The target, acylphosphatase from Pseudothermotoga lettingae: MQALFIKISGRVHGVGFRYFTYKLANKMKIKGYVRNAEDGSVEIHAEAPEEILVEFLKAVSIGPPMATVISVKYERVAGQNFTSFDIVP

The starting nanobody: QVQLQESGGGLVQAGGSLRLSCTTSGFTSSLRVLSWFRQAPGEEREFVGAIRTRGGSTDYADSVKGRFTISRDNAKNTFYLQMNSLKTEDTAVYYCAANRVPVVGFVKLYDYWGQGTQVTVSS

Computed backbone of the complex, before any changes:
């Protein structure tokens, strides 16, 4: 079980990115959250096995059809034992 | 199929400079991130820096910021690592690598790797 903090930059607000991420994460049984950050990025906390996180990173790098993903940055962080994946403020 | 080939490695004195090159060939239009990694004996492969093929923005590991610079020559299908103010700690095999997603530094996402070139920094 690993935890990543992921920051996605580009045209990613107002394009359904949080909903896309929410659906994807729940399908993949990933725990954590997704939010829009004030700097225009989307921020994700994702807790899952490494192999699941690899696939998740690939999918969020593409994003929903209306998004343009320019950059995806990540860092390994401590797990917070989330029991669900939610869109948060 | 994409092929990557490093060149420019060698022996250099501490404080010196060296420029590595990575030539890309094959179906390169799908590449999103071009990166340098390094591996010292007994250590894991470490991210050094990257340049994005769209927009040209760069990222560097903290240990090399201000000393190393990545640039790209699209006409030559080549990207470079300019290494300045070299330290003995920079001794490693340097690899160029590429992936097809805009994720920087996540080793398992890199689809293509060069064979490596040795850089040795002597005191």
């Amino acid at each position: 079980m690993q935890a990543l903090f992921i920051k996605i930059s580009g045209r990613v607000h107002g394009v359904g990115f949080r909903y896309f991420t929410y659906k994807l994460a729940n399908k993949m049984k990933i725990k954590g959250y997704v939010r829009n950050a004030e700097d225009g990025s989307v921020e994700i906390h994702a807790e899952a096995p490494e192999e699941i996180l690899v696939e998740f990173l690939k999918a969020v790098s593409i994003g929903p059809p209306m998004a343009t993903v320019i950059s995806v940055k990540y860092e390994r962080v401590a797990g917070q034992n989330f029991t669900s994946f939610d869109i948060v403020p | 199929q994409v092929q990557l080939q490093e060149s420019g490695g060698g022996l250099v004195q501490a404080g010196g400079s060296l420029r590595l090159s990575c030539t890309t060939s094959g179906f390169t239009s799908s590449l999103r991130v071009l990166s340098w990694f390094r591996q010292a004996p007994g250590e894991e492969r470490e991210f050094v820096g990257a340049i994005r093929t769209r927009g040209g923005s760069t990222d560097y590991a903290d240990s090399v910021k201000g000393r190393f610079t990545i640039s790209r020559d699209n006409a030559k299908n080549t990207f470079y690592l300019q290494m300045n103010s070299l330290k003995t700690e920079d001794t490693a095999v340097y690899y160029c690598a590429a992936n097809r997603v805009p994720v920087v530094g996540f080793v398992k996402l890199y689809d293509y790797w060069g064979q490596g070139t040795q850089v040795t920094v002597s005191s």

The site lay where a target helix, carrying Val54, Leu57, Lys58 and Ser61, ran beside a strand spanning Val69 to Arg76. The nanobody's CDR3 loop covered both and hydrogen-bonded to the strand, while CDR1 and CDR2 added polar contacts. Residues are numbered sequentially along each chain, not by an antibody scheme.

All structures and binding changes here came from a computational model's assessment of each interface, not from experiment. Each variant was built on and compared with the template, the best design up to that point.

The first variant combined Gly105Ile and Leu109Asp in CDR3. The backbone of Gly105 had hydrogen-bonded to target Tyr74, and Leu109 had rested on target Leu57 and Lys58. The pair was predicted to be deleterious. The model could not place this variant reliably; crowding at 105 or a charge against a hydrophobic surface may have contributed.

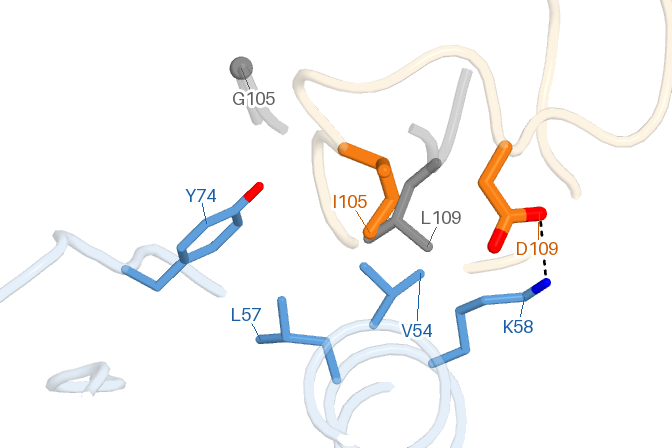
Leu109Asp and Gly105Ile near target Leu57, Lys58 and Tyr74, with old side chains gray, new ones orange and target residues blue. Each close-up shows one of several predicted models, with close polar atoms joined by dashes; some don't hold up in repeat predictions, and the text doesn't count them.

Phe106Leu came with Lys108Arg. Phe106 had touched target Glu50, Val54, Leu57 and Tyr74, while Lys108 had met target Val54 and formed a salt bridge with target Glu51. The result was a poorer predicted binder, with no dependable structure to explain why. Both mutations kept their broad chemical character, so shape may have mattered.

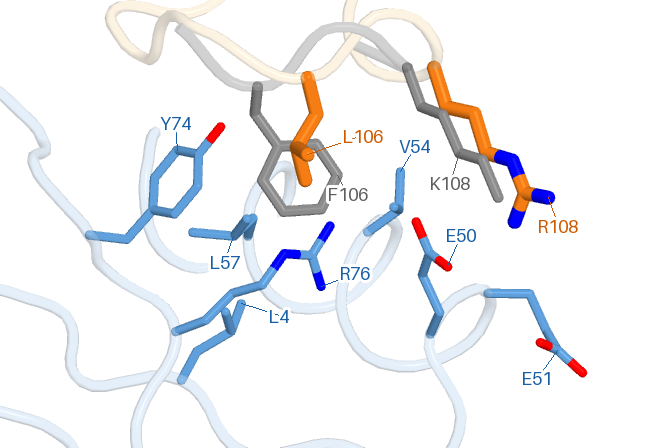
Phe106Leu and Lys108Arg beside target Glu50, Glu51, Val54, Leu57 and Tyr74.

Val104Gly and Gly105Pro changed a valine that grazed target Val72 and Tyr74 and the glycine bonded to that tyrosine. They were predicted to be strongly deleterious, and the binding geometry was uncertain. Glycine loosens a backbone, whereas proline restricts it and lacks an amide hydrogen, so either could have disturbed the loop.

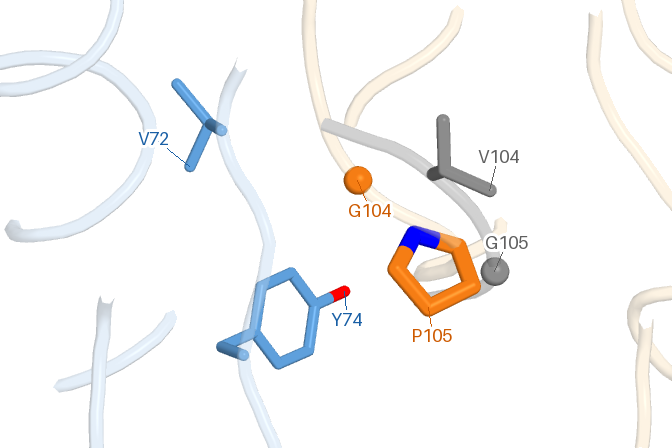
Val104Gly and Gly105Pro with target Val72 and Tyr74.

Leu34Lys, at a CDR1 position without persistent target contact, was paired with Lys108Glu, at the lysine bridging to target Glu51. This variant was a poorer predicted binder. No trustworthy complex emerged, but Glu108 may have been repelled by target Glu50 and Glu51, or Lys34 may have upset the nanobody's own packing.

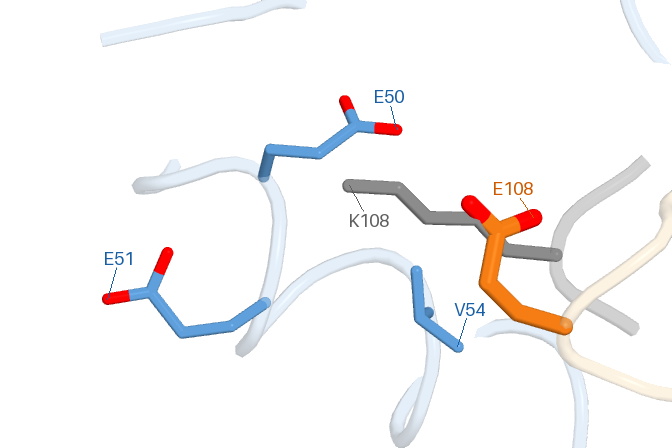
Lys108Glu near target Glu50, Glu51 and Val54.

Val101Leu lengthened a CDR3 side chain that lay against target Ser61. It was predicted to be beneficial. Leu101 kept that contact and also reached target Lys58, although the nanobody's Val103 lost its packing on target Tyr74. The longer side chain probably covered more of the helix, where a lysine's hydrocarbon stem can offer nonpolar surface. This variant became the template.

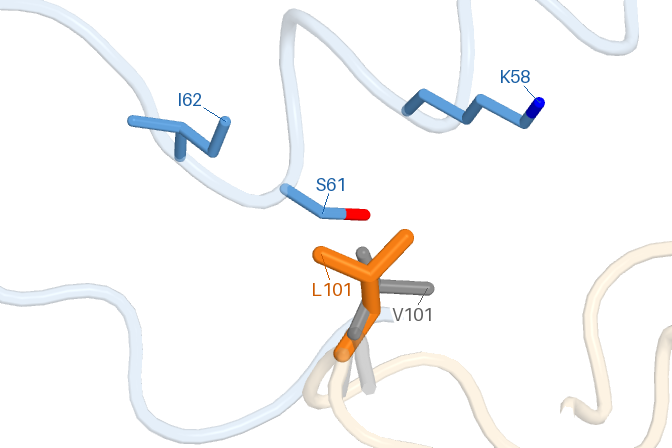
Val101Leu beside target Lys58, Ser61 and Ile62.

Arg32Trp and Gly105Leu replaced two hydrogen-bonding residues: Arg32 in CDR1 had engaged the backbone of target Val69, and Gly105 had engaged target Tyr74. Together they gave a much poorer predicted binder that could not be positioned with confidence. Added bulk at either position might have obstructed the approach to the strand.

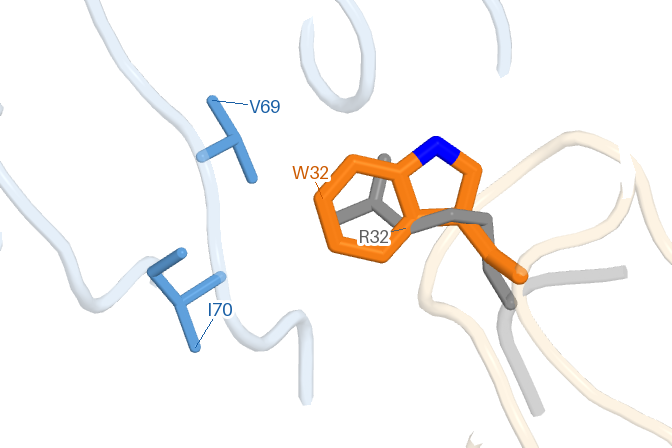
Arg32Trp with target Val69 and Ile70.

Pro102Phe altered a CDR3 proline that sat against target Ser61 and Val69 and shared a backbone hydrogen bond with target Val72. The mutation was predicted to be strongly deleterious. Phe102 retained the bond but lay along target Val69, Ile70 and Ser71, and the nanobody's Arg32 lost its hydrogen bond. Proline's compact, rigid ring probably fitted between helix and strand in a way that phenylalanine could not.

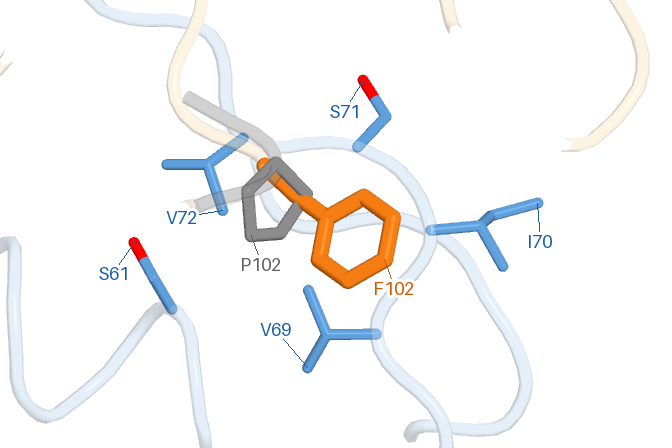
Pro102Phe among target Ser61, Val69, Ile70, Ser71 and Val72.

Pro102Trp, Val103Glu and Leu109Tyr changed that proline again, along with the valine on target Val72 and the leucine on target Leu57 and Lys58. This was a far poorer predicted binder, and its contacts were unresolved. Larger rings and a new charge plausibly suited this nonpolar patch badly, though their effects could not be separated.

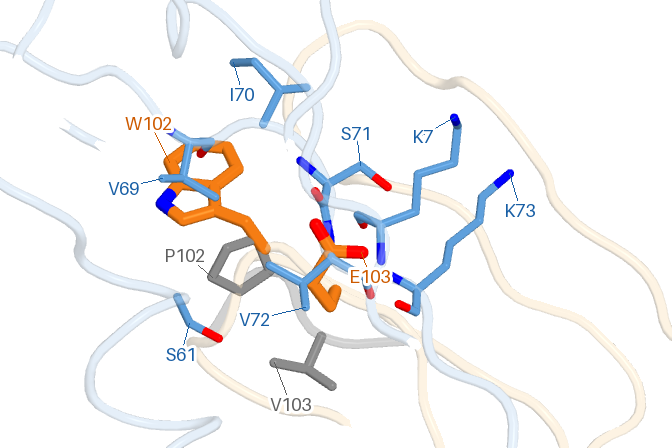
Pro102Trp and Val103Glu, overlaid on the template's pose, near target Ser61, Val69 and Val72.

Next came Arg52Lys, Asp59Trp and Phe106Val. In CDR2, Arg52 had hydrogen-bonded to target Ser71 and Asp59 had formed a salt bridge with target Lys73; Phe106 had contacted target Val54, Leu57 and Tyr74. The combination was predicted to be strongly deleterious. Without a reliable complex, removal of the acid and shrinkage at 106 were only candidate causes.

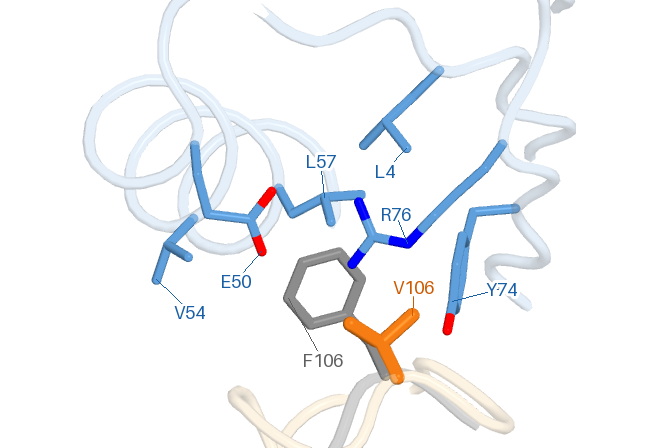
Phe106Val, overlaid on the template's pose, with target Val54, Leu57 and Tyr74.

Arg32Phe, Leu101Glu and Lys108Gly were tried together. Arg32 had bonded to target Val69, Leu101 had covered target Lys58 and Ser61, and Lys108, in this template, had paired with target Glu50 and touched target Val54. A much poorer predicted binder resulted, with no clear placement. Each mutation removed chemistry used in an existing contact, so the losses may have accumulated.

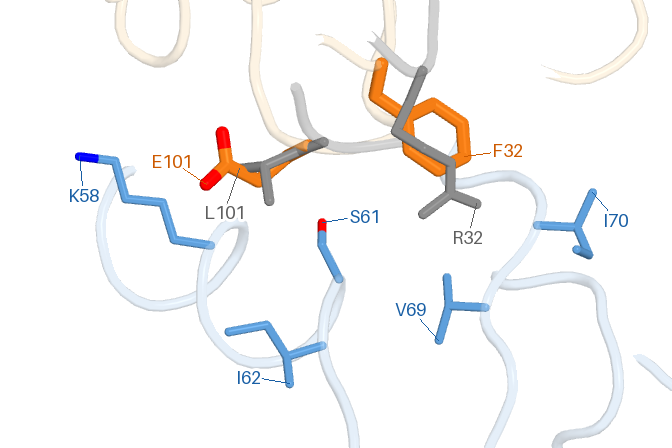
Leu101Glu and Arg32Phe near target Lys58, Ser61 and Val69.

Leu101Trp, Pro102Trp and Phe106Met changed the leucine on target Lys58 and Ser61, the proline on target Ser61 and Val69, and the phenylalanine on target Val54, Leu57 and Tyr74. The set was predicted to be strongly deleterious. Trp101 met target Lys58 and Ile62, Trp102 spread over target Val69 to Ser71 and bonded to the backbone there, and Met106 touched target Leu57 and Tyr74. The nanobody's Arg32 and Gly105 lost their hydrogen bonds. Given Pro102Phe, replacing the proline was a likely cause, despite the new contacts.

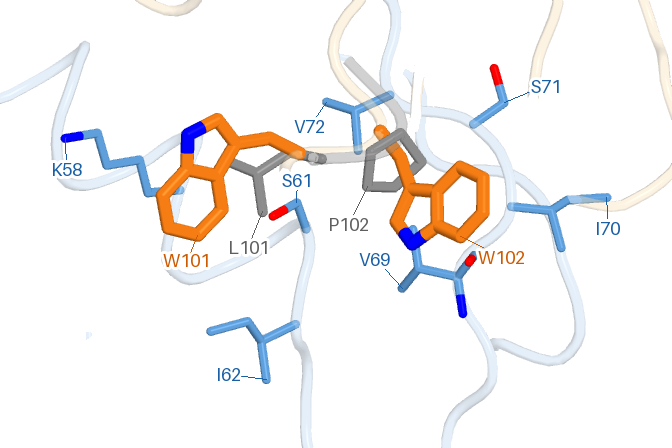
Pro102Trp and Leu101Trp with target Lys58, Ile62, Val69, Ile70 and Ser71.

Phe106Met was then made alone, replacing the ring on target Val54, Leu57 and Tyr74. It was predicted to be neutral. Met106 touched target Val54 and Tyr74 and made a backbone hydrogen bond to the latter. Nanobody residues 101 to 103 gained packing, while Asp59 lost its salt bridge and Val104 and Gly105 their backbone bonds. A long, flexible hydrophobe apparently could stand in for the ring, but the template kept Phe106.

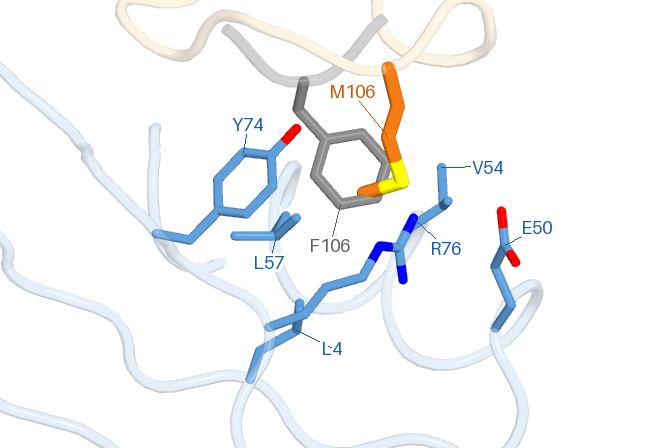
Phe106Met beside target Val54, Leu57 and Tyr74.

Asp59Pro exchanged the CDR2 acid that paired with target Lys73. The variant was a poorer predicted binder. Pro59 made no lasting target contact, and CDR3 gained some contacts while losing others, including the backbone bond from Val104 to target Val72. The salt bridge had also vanished in the neutral Phe106Met variant, so proline's constraint on the backbone may have mattered too.

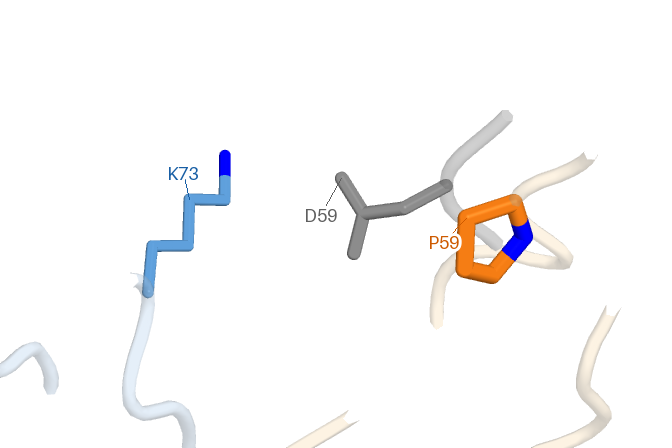
Asp59Pro with target Lys73.

Gly105Val added a side chain where the nanobody's backbone bonded to target Tyr74. This single mutation was predicted to be strongly deleterious, and the model found no convincing arrangement. The position probably needed glycine's small size or its unusual backbone angles, consistent with the earlier variants carrying isoleucine, proline or leucine there.

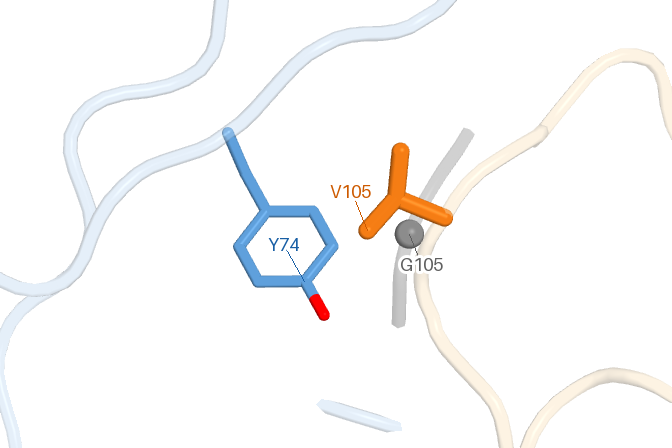
Gly105Val beside target Tyr74.

Val103Trp, Val104Trp and Leu109His put rings into CDR3. Val103 had leaned on target Val72, Val104 had bonded to its backbone, and Leu109 had covered target Leu57 and Lys58. The variant was a far poorer predicted binder. Its orientation remained uncertain, though overfilling the space around 103 was one possible reason.

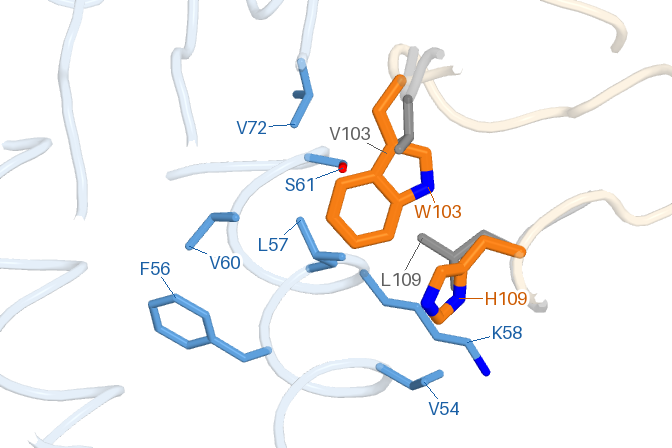
Val103Trp and Leu109His, overlaid on the template's pose, near target Leu57, Lys58 and Val72.

Arg52Ser, Arg54Ile and Gly55Asp all fell in CDR2. Arg52 had hydrogen-bonded to target Ser71 while lying near the like charge of target Lys73; the other two had no stable target contact. The trio was predicted to be strongly beneficial. Ile54 settled against target Ile70, Asp55 just brushed it, and Ser52 made no consistent contact. The nanobody's Val104 gained packing on target Lys73, while Arg32 lost its hydrogen bond and Leu101 left target Ser61. New hydrophobic contact and less positive charge near the target's lysine could both have helped. All three mutations entered the template.

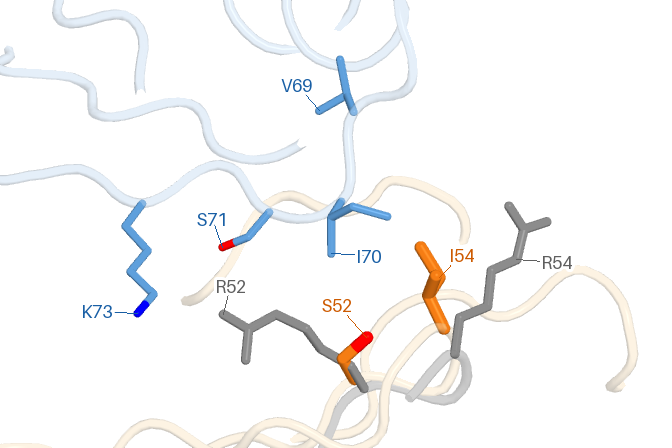
Arg52Ser and Arg54Ile with target Ile70, Ser71 and Lys73.

Val103Phe and Gly105Phe replaced the valine on target Val72 and the glycine bonded to target Tyr74. They produced a much poorer predicted binder with no well-defined complex. Judging by Gly105Val, losing the glycine could have been enough, leaving the effect of Phe103 unknown.

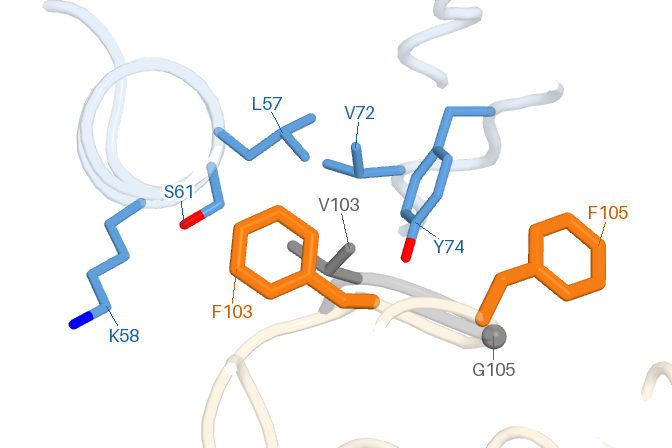
Val103Phe and Gly105Phe near target Leu57, Val72 and Tyr74.

Val33Ala changed a CDR1 residue with no regular target contact, and Val104Tyr changed one that touched target Lys73 and bonded to the backbone of target Val72. The variant was a better predicted binder. Ala33 still made no regular contact, while Tyr104 lay against target Lys73 and took over from Gly105 the backbone bond to target Tyr74. The nanobody's Leu101 and Val103 gained packing, although Pro102 left target Ser61 and Lys108 lost its salt bridge. An aromatic ring along the target lysine's stem may have helped, but so might an indirect effect of Ala33. Both were kept.

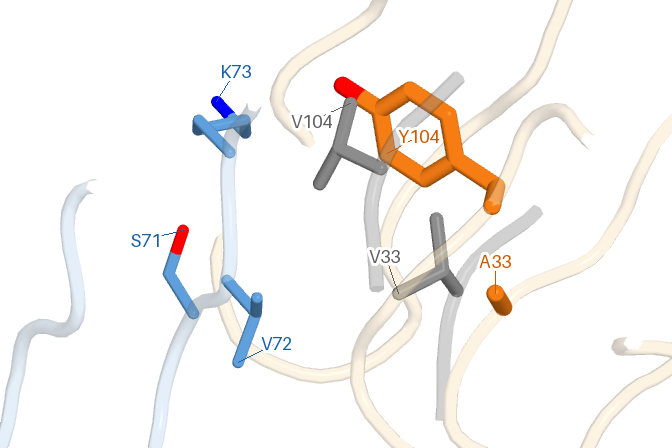
Val104Tyr and Val33Ala with target Ser71, Val72 and Lys73.

The best design overall carried Val33Ala, Arg52Ser, Arg54Ile, Gly55Asp, Val101Leu and Val104Tyr, and was a far better predicted binder than the start, with a confidently modelled interface.

Its sequence: QVQLQESGGGLVQAGGSLRLSCTTSGFTSSLRALSWFRQAPGEEREFVGAISTIDGSTDYADSVKGRFTISRDNAKNTFYLQMNSLKTEDTAVYYCAANRLPVYGFVKLYDYWGQGTQVTVSS

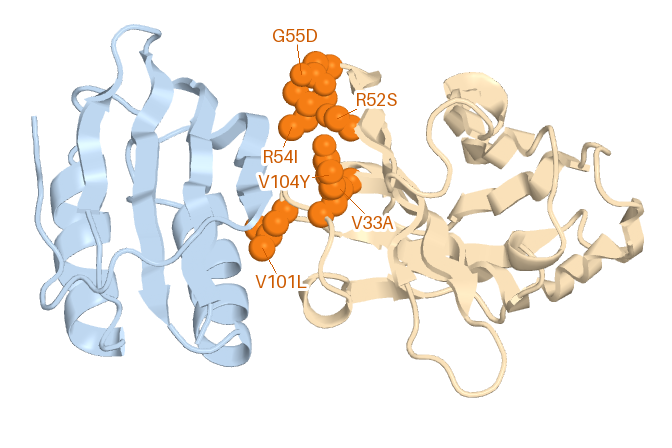
The whole final complex, with the target pale blue, the nanobody pale orange and side chains that differ from the start as orange spheres.

For this target, the predictions favored a largely hydrophobic CDR3 spanning helix and strand, with backbone hydrogen bonds to target Val72 and Tyr74. Single mutations gave the clearest guidance: leucine over valine at 101 for the helix around target Lys58, compact proline at 102, glycine at 105, and phenylalanine or methionine at 106 against target Val54 and Tyr74.

Combined mutations suggested, less directly, valine at 103 on target Val72, tyrosine at 104 along target Lys73, leucine at 109 by target Lys58, and a less positive CDR2 with isoleucine at 54 on target Ile70. The predictions disfavored aromatic rings at 102, every tested replacement of Gly105, and proline at 59. Variants with large rings at 103, or acids at 101, 103, 108 or 109, also fared poorly, although those mutations were only tried alongside others.